# A nanobody against a bacterial SCP2 domain-containing protein

The nanobody covers a largely helical patch on its target, a bacterial SCP2 domain-containing protein. Methionine, leucine, phenylalanine and isoleucine give this surface a greasy character, while asparagine and glutamine offer hydrogen bonds.

Target sequence: MYENAKQVFEEKIATKIKTDPSKAKAIGALVVFHITGAQQGDWTLDCSKEPAILAEGGTEGAKVEVTMSEEDFVKLANGGLNPQMAFLGGKLKVKGDMGLAIKLGQILT

Starting nanobody: QVQLQESGGGLVQAGGSLRLSCAASGSSGRIKTWGWYRQAPGKQRELVAVIEDGVPAYADSVKGRFTISRDNAKNTVYLQMDSLRPEDTAVYYCNANLEQPPFPLYWGQGTQVTVSS

Backbone model:
């Protein structure tokens, strides 16, 4: 079980893009995550590159921006929160291309 | 592989009702989450409703008018659409997320709903 957003990015997501690059390739675009709360921070996943590049820090020009609290983000990564339920409930906010956001859920879970 | 097939679309007058169905067939696996999306011409696909473990949630635009339900024995999800408006005109898509890793997500091919004034 992951305990914080940094672990989720550096362990779960980094591993997923390395071992199953097809999911990131299907997104094919720049994604920014805005994580709020105690360990707030931005993360960039650049799926326009092969292999996809994960970096701490935000950037401009993302096709999709996702905003979640750290608590909810960690819960989602641990299988305790469904991305669609989180979206309808306001715990997961999306700015930009919704079609790509749906595909992004396959990397996060 | 799971295949999803929507049905129940069609032409209906404003104020009317339709019930959409989406049946899953193919390989075994428990479906944890069903969703309904819609896409109108020139617009992005939007999430309409989701049901996970029997708990539904709805987009604000359809609350009180649409009801999502499921029948686990038939591997089928339904969307009851009441008090339909011309703005509800769209292709409606179901999707399903399996319960087991790697939690694959499957999409149906869509069914057209047209609401005339």
């Amino acid at each position: 079980m992951y305990e914080n957003a940094k672990q989720v990015f550096e362990e779960k997501i980094a591993t997923k893009i390395k071992t199953d690059p097809s999911k990131a390739k299907a997104i094919g675009a720049l994604v920014v995550f805005h994580i709020t709360g105690a360990q707030q921070g931005d993360w960039t996943l650049d799926c326009s590159k092969e292999p996809a590049i994960l970096a701490e820090g935000g950037t401009e020009g993302a096709k999709v921006e996702v905003t979640m609290s750290e608590e909810d983000f960690v819960k989602l990564a641990n299988g305790g929160l469904n991305p669609q339920m989180a979206f309808l409930g306001g715990k997961l906010k999306v700015k930009g291309d919704m079609g790509l956001a749906i595909k992004l859920g396959q990397i996060l879970t | 592989q799971v295949q999803l097939q929507e049905s129940g679309g069609g032409l209906v007058q404003a104020g009317g009702s339709l019930r959409l169905s989406c049946a899953a067939s193919g390989s075994s696996g428990r479906i944890k989450t069903w969703g309904w999306y819609r896409q109108a011409p020139g617009k992005q696909r939007e999430l309409v409703a989701v049901i996970e473990d029997g708990v539904p949630a709805y987009a604000d635009s359809v609350k009180g008018r649409f009801t999502i339900s499921r029948d686990n024995a038939k591997n089928t999800v339904y969307l009851q659409m009441d008090s339909l408006r011309p703005e509800d005109t769209a292709v409606y898509y179901c999707n399903a997320n399996l319960e087991q890793p790697p939690f694959p997500l499957y999409w149906g091919q869509g069914t057209q709903v047209t609401v005339s004034s």

Both chains are numbered sequentially, not by an antibody scheme. All structures and binding effects here come from computation rather than experiment, so they may be mistaken.

At the start, binder L47, V50 and A57 together cover target Q84, M85, F87 and L88. Binder T33 and E52 hydrogen-bond to target N82, binder Y37 to target Q84, and binder Q44 to the backbone of target M98. Binder Y37 and W107 lie against target I102, and binder L105 against target Q106.

Each step makes one or more swaps in the reference, the best nanobody so far.

## Step 1: F103Y

F103Y, in CDR3, scores level with the starting design and is not kept. The phenylalanine grazes target T109, whereas the tyrosine finds no lasting partner. Binder T33 also loses its hydrogen bond to target N82, at no evident net cost.

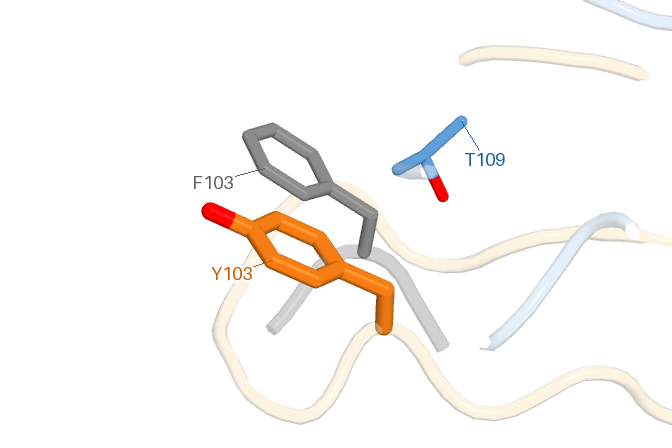
F103Y beside target T109, with the old side chain gray, the new one orange and the target blue. In every panel, a dashed line is a polar contact in that particular model; the discussion ignores those that don't recur across predictions.

## Step 2: R30Y

The predicted effect of R30Y is positive, and this design becomes the reference. Neither arginine nor tyrosine at this CDR1 position stays in contact with the target, so the contacts leave the gain unexplained.

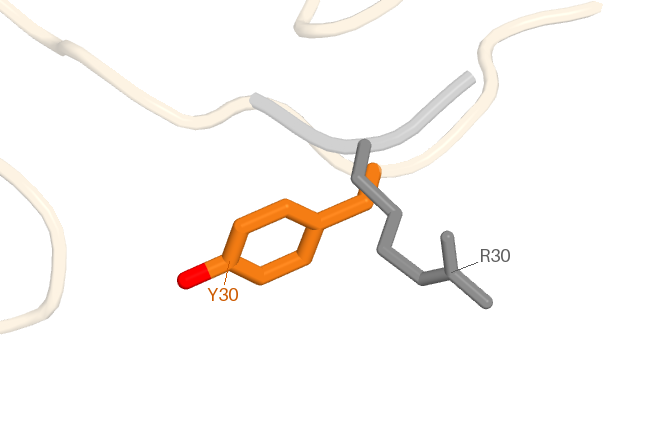
R30Y, with no target residue near enough to draw.

## Step 3: E52S/V55I/A57K

With E52S/V55I/A57K in CDR2, computed binding goes down sharply, and the swaps are dropped. In the reference, binder E52 hydrogen-bonds to target N82, binder V55 brushes target M85, and binder A57 sits against target M85 and L88. The variant cannot be placed reliably. Serine may be too short to reach its partner, or lysine too long and charged for a greasy patch, but the swaps cannot be judged separately.

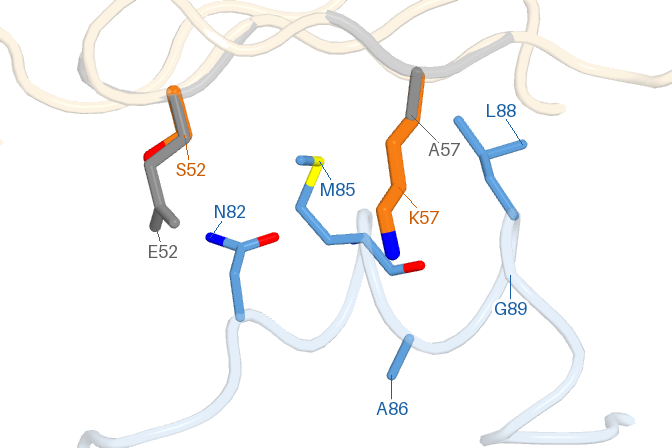
A57K and E52S laid onto the earlier pose, near target N82, M85 and L88.

## Step 4: T33R/V50I/V55I

T33R/V50I/V55I scores far below the reference and is discarded. Beforehand, T33 in CDR1 hydrogen-bonds to target N82, V50 in CDR2 nestles among target Q84, M85 and L88, and binder V55 skims target M85. No dependable complex emerges afterwards. All three replacements are larger, so crowding is a plausible cause.

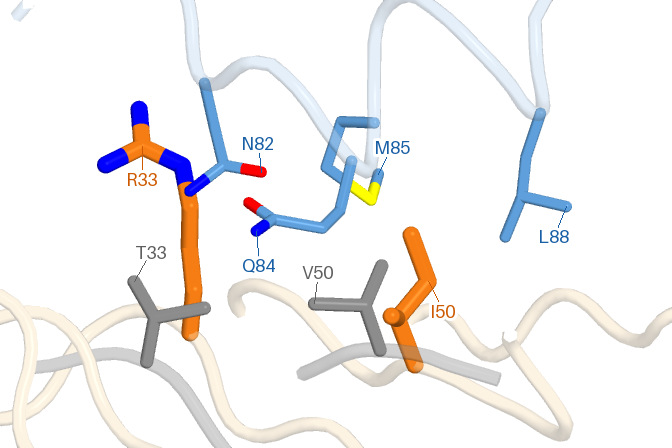
V50I and T33R with target N82, Q84, M85 and L88.

## Step 5: P56L/A59S/L105E

P56L/A59S/L105E has a strongly negative predicted effect, so the reference stands. In CDR2, P56 and A59 lightly touch target M85 and L88 respectively, while L105 in CDR3 rests on target Q106. The variant's position on the target is uncertain. Losing a rigid proline or adding polar groups at the interface could each contribute.

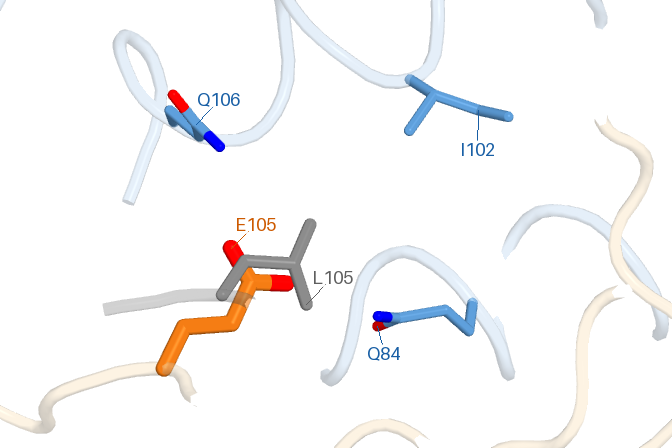
L105E with target Q84, I102 and Q106.

## Step 6: F103Y

Tried alongside R30Y, F103Y leaves computed binding about unchanged and is not adopted. Neither ring holds a steady contact with the target here, so the added hydroxyl appears to have nothing to work with.

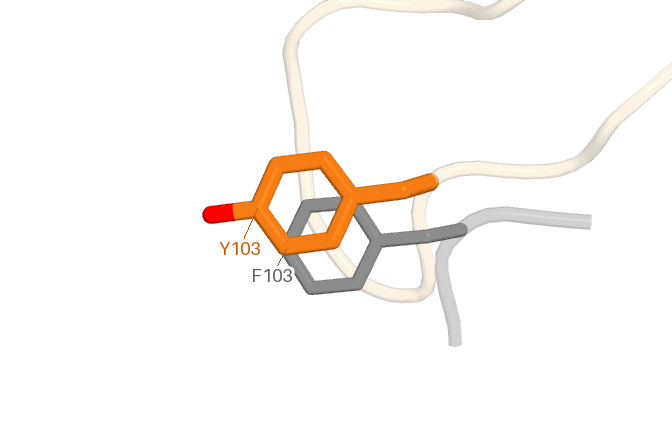
F103Y, with no target residue within drawing distance.

## Step 7: P101G

P101G scores above the reference and is carried forward. This CDR3 position has no stable target contact before or after, and binder L105 loses its packing against target Q106. Glycine allows backbone shapes that proline forbids, which may let the loop settle differently, but the contacts themselves do not account for the gain.

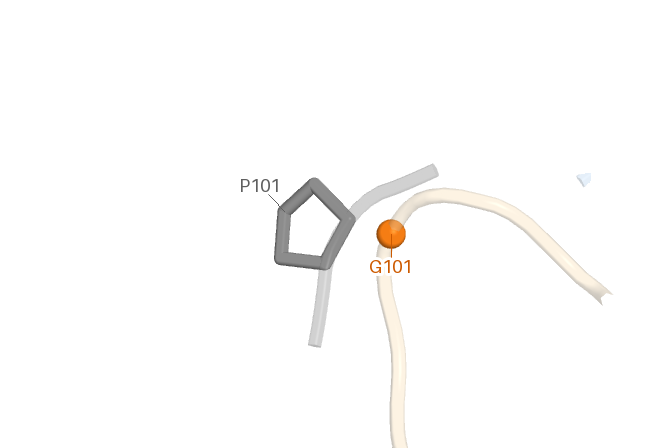
P101G, with no target residue close enough to show.

## Step 8: T33Y

Computed binding goes far down with T33Y, which is set aside. The threonine's hydrogen bond to target N82 gives way to tyrosine packing against target N82 and Q84. Binder E52 also loses its hydrogen bond to target N82, and binder Q44 its packing on target M98. These wider losses suggest that the bulky ring disturbs how the nanobody sits.

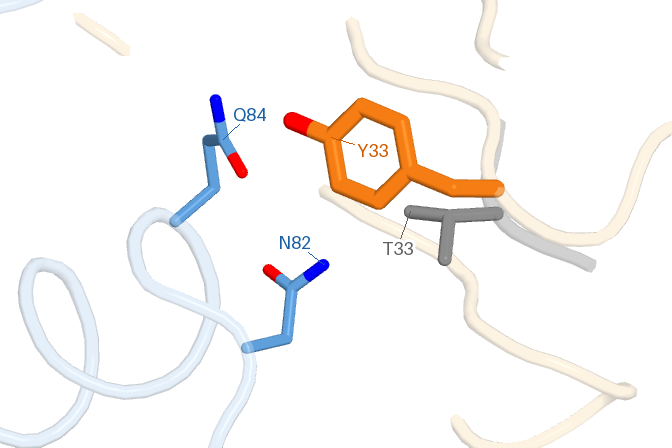
T33Y with target N82 and Q84.

## Step 9: E52P

For E52P, the predicted effect is strongly negative, and glutamate stays. Glutamate touches target N82 and M85 and hydrogen-bonds to the former, whereas proline keeps only the methionine contact. Binder Q44 again stops packing against target M98. Losing touch with the asparagine, perhaps along with a constrained CDR2 backbone, may explain the drop.

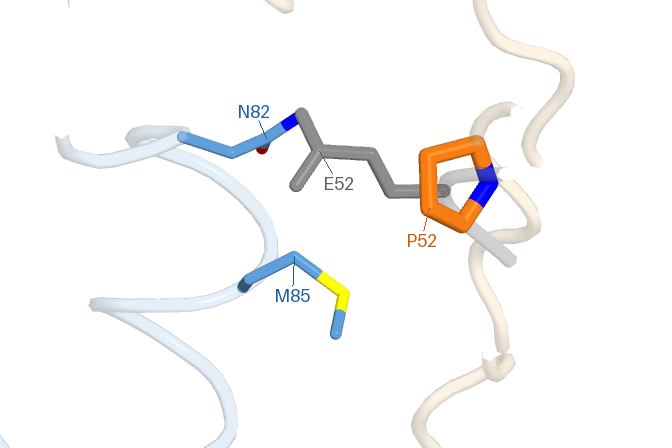
E52P with target N82 and M85.

## Step 10: A57T

A57T scores far below the reference and is not retained. Alanine's methyl group fits against target M85 and L88, while the threonine variant has no trustworthy placement. Because this swap comes alone, it suggests that the spot has little tolerance for a larger, more polar side chain, in keeping with the lysine of step 3.

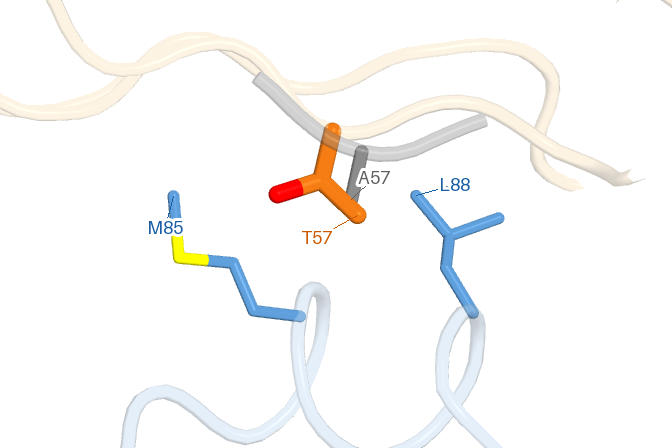
A57T with target M85 and L88.

## Step 11: F103Y

With P101G now present, F103Y sends computed binding up and joins the reference. Phenylalanine contacts only target G105. Tyrosine lies against target P83, Q84 and G105, and its backbone hydrogen-bonds to that of target Q106. Binder N97 also gains a hydrogen bond to target Q84.

The same swap makes no difference in step 6, and only P101G separates the two backgrounds. The glycine probably frees CDR3 to bring the tyrosine onto the surface, so a swap's value can depend on its neighbours.

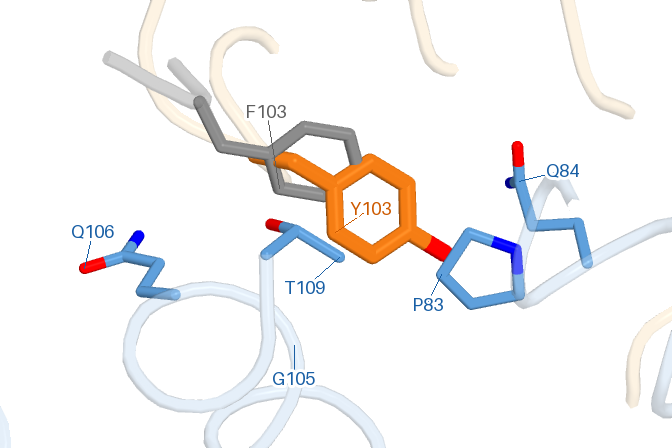
F103Y with target P83, Q84, G105, Q106 and T109.

## Step 12: P56A/Q100N/P104E

The predicted effect of P56A/Q100N/P104E is neutral, and the reference is unchanged. Binder position 56 loses a glancing contact with target M85, and binder position 100 remains unengaged. In CDR3, P104E gives up packing on target Q106, which binder Y103 picks up, perhaps in compensation. The hydrogen bond from binder N97 to target Q84 disappears.

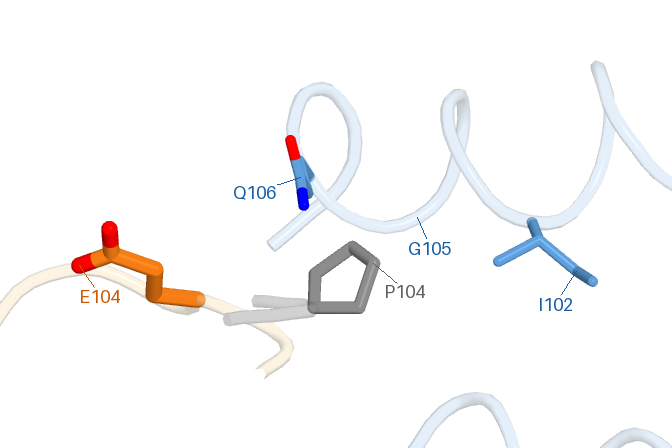
P104E with target I102, G105 and Q106.

## Step 13: P102G

P102G scores about even with the reference and is left out. The CDR3 proline has no persistent contact, while glycine just reaches target N82, P83 and Q84. Binder N97 loses its hydrogen bond to target Q84, so small gains and losses may cancel.

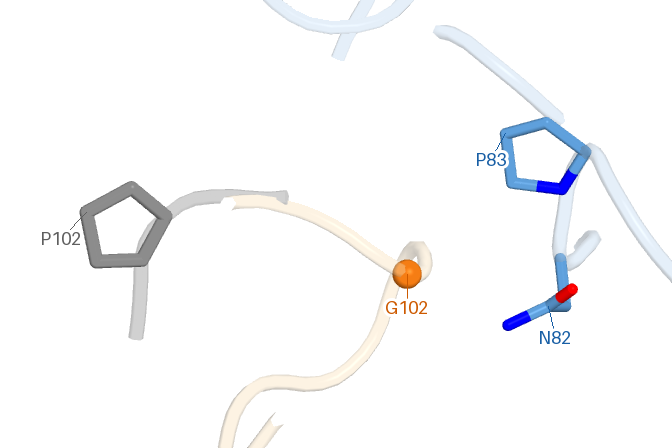
P102G near target N82 and P83, with the old binder laid onto the new pose.

## Step 14: T33I

T33I takes computed binding steeply down, and threonine remains. Isoleucine still touches target N82 but has no hydroxyl to hydrogen-bond with it. Together with the tyrosine and arginine variants, this points to a preference for a small polar residue. Size probably matters too, since step 1 loses the same bond without a net penalty.

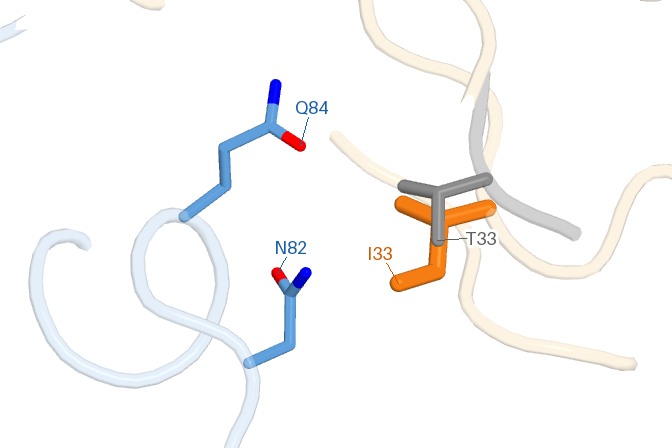
T33I with target N82 and Q84.

## Step 15: E52D/V55Y/Y58F

E52D/V55Y/Y58F has a positive predicted effect, and all three CDR2 swaps are kept. In this comparison, glutamate and aspartate alike pack against target N82 and M85 without a hydrogen bond. Binder positions 55 and 58 still only graze target M85 and L88 respectively. The unchanged contacts do not explain the gain, and no single swap can be credited.

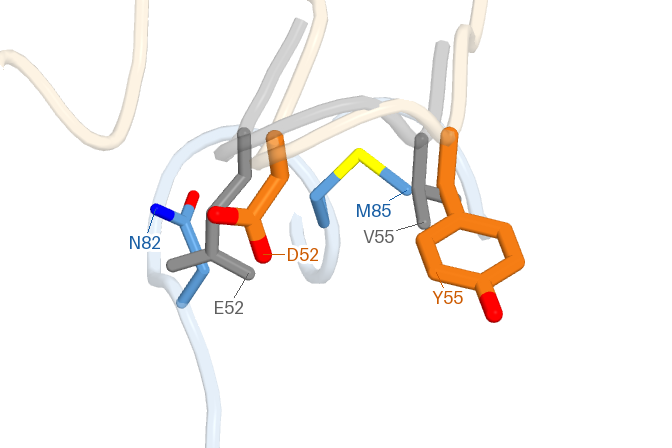
E52D and V55Y with target N82 and M85.

## Step 16: Y103T

Y103T scores below the reference, so tyrosine is retained. The ring now rests on target P83 and T109, and the residue makes backbone hydrogen bonds with target Q106 and T109. Threonine maintains none of these contacts. Even the backbone bonds vanish, which suggests that the ring holds this stretch of CDR3 in place.

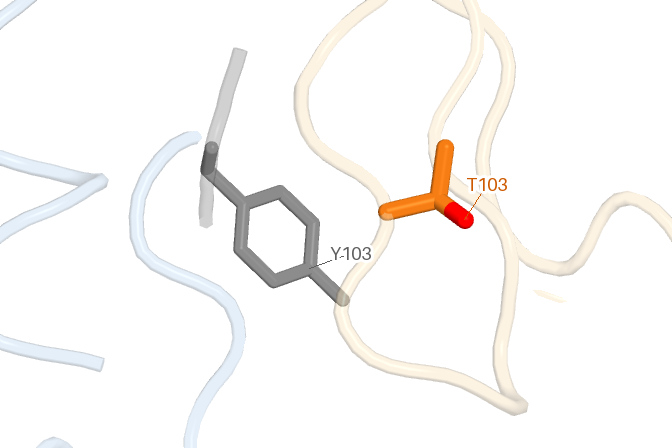
Y103T, with the old binder laid onto the new pose and no target residue near enough to draw.

## Step 17: Y55F/N95V/Y103V

Under Y55F/N95V/Y103V, computed binding goes down heavily, and none of the swaps is kept. In the reference, binder Y55 brushes target M85, N95 in CDR3 hydrogen-bonds to target Q84, and binder Y103 engages target P83, Q106 and T109. The variant yields no convincing arrangement on the target. Valine can supply neither the amide's hydrogen bond nor the ring's broad surface, so both losses may count.

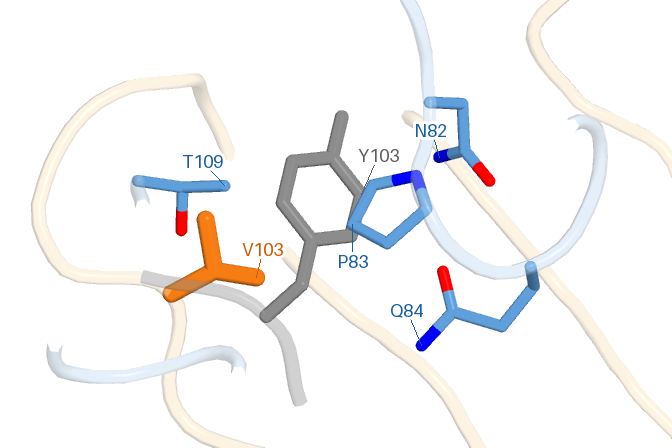
Y103V with target N82, P83, Q84 and T109.

## The final design: R30Y/E52D/V55Y/Y58F/P101G/F103Y

The best design is the one from step 15. It scores far above the start, and its interface is predicted with confidence.

Final nanobody: QVQLQESGGGLVQAGGSLRLSCAASGSSGYIKTWGWYRQAPGKQRELVAVIDDGYPAFADSVKGRFTISRDNAKNTVYLQMDSLRPEDTAVYYCNANLEQGPYPLYWGQGTQVTVSS

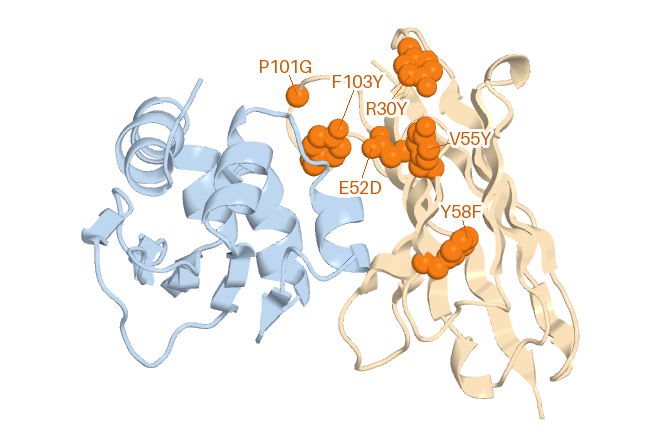
The whole final complex, with the target pale blue, the binder pale orange and side chains that differ from the start as orange spheres.

## What this target wants from a binder

The predictions favor nonpolar side chains over target M85, F87 and L88, supplied by binder L47, V50 and a small A57. Target I102 is covered by binder Y37, R45, P104 and W107, and binder Q44 bonds to the backbone of target M98, although the framework positions go untested.

Around the target's amides, they favor polar partners. Target N82 is best met by threonine at binder position 33 and an acidic residue at binder position 52. Target Q84 takes hydrogen bonds from binder Y37, N95 and N97. In CDR3, the favored pairing is G101 with Y103, whose ring and backbone reach target P83, Q106 and T109. Binder Y30 is also favored, for reasons the contacts do not reveal.

The predictions argue against bulk at binder positions 33 and 57, proline at 52, and a small branched residue in place of the ring at 103.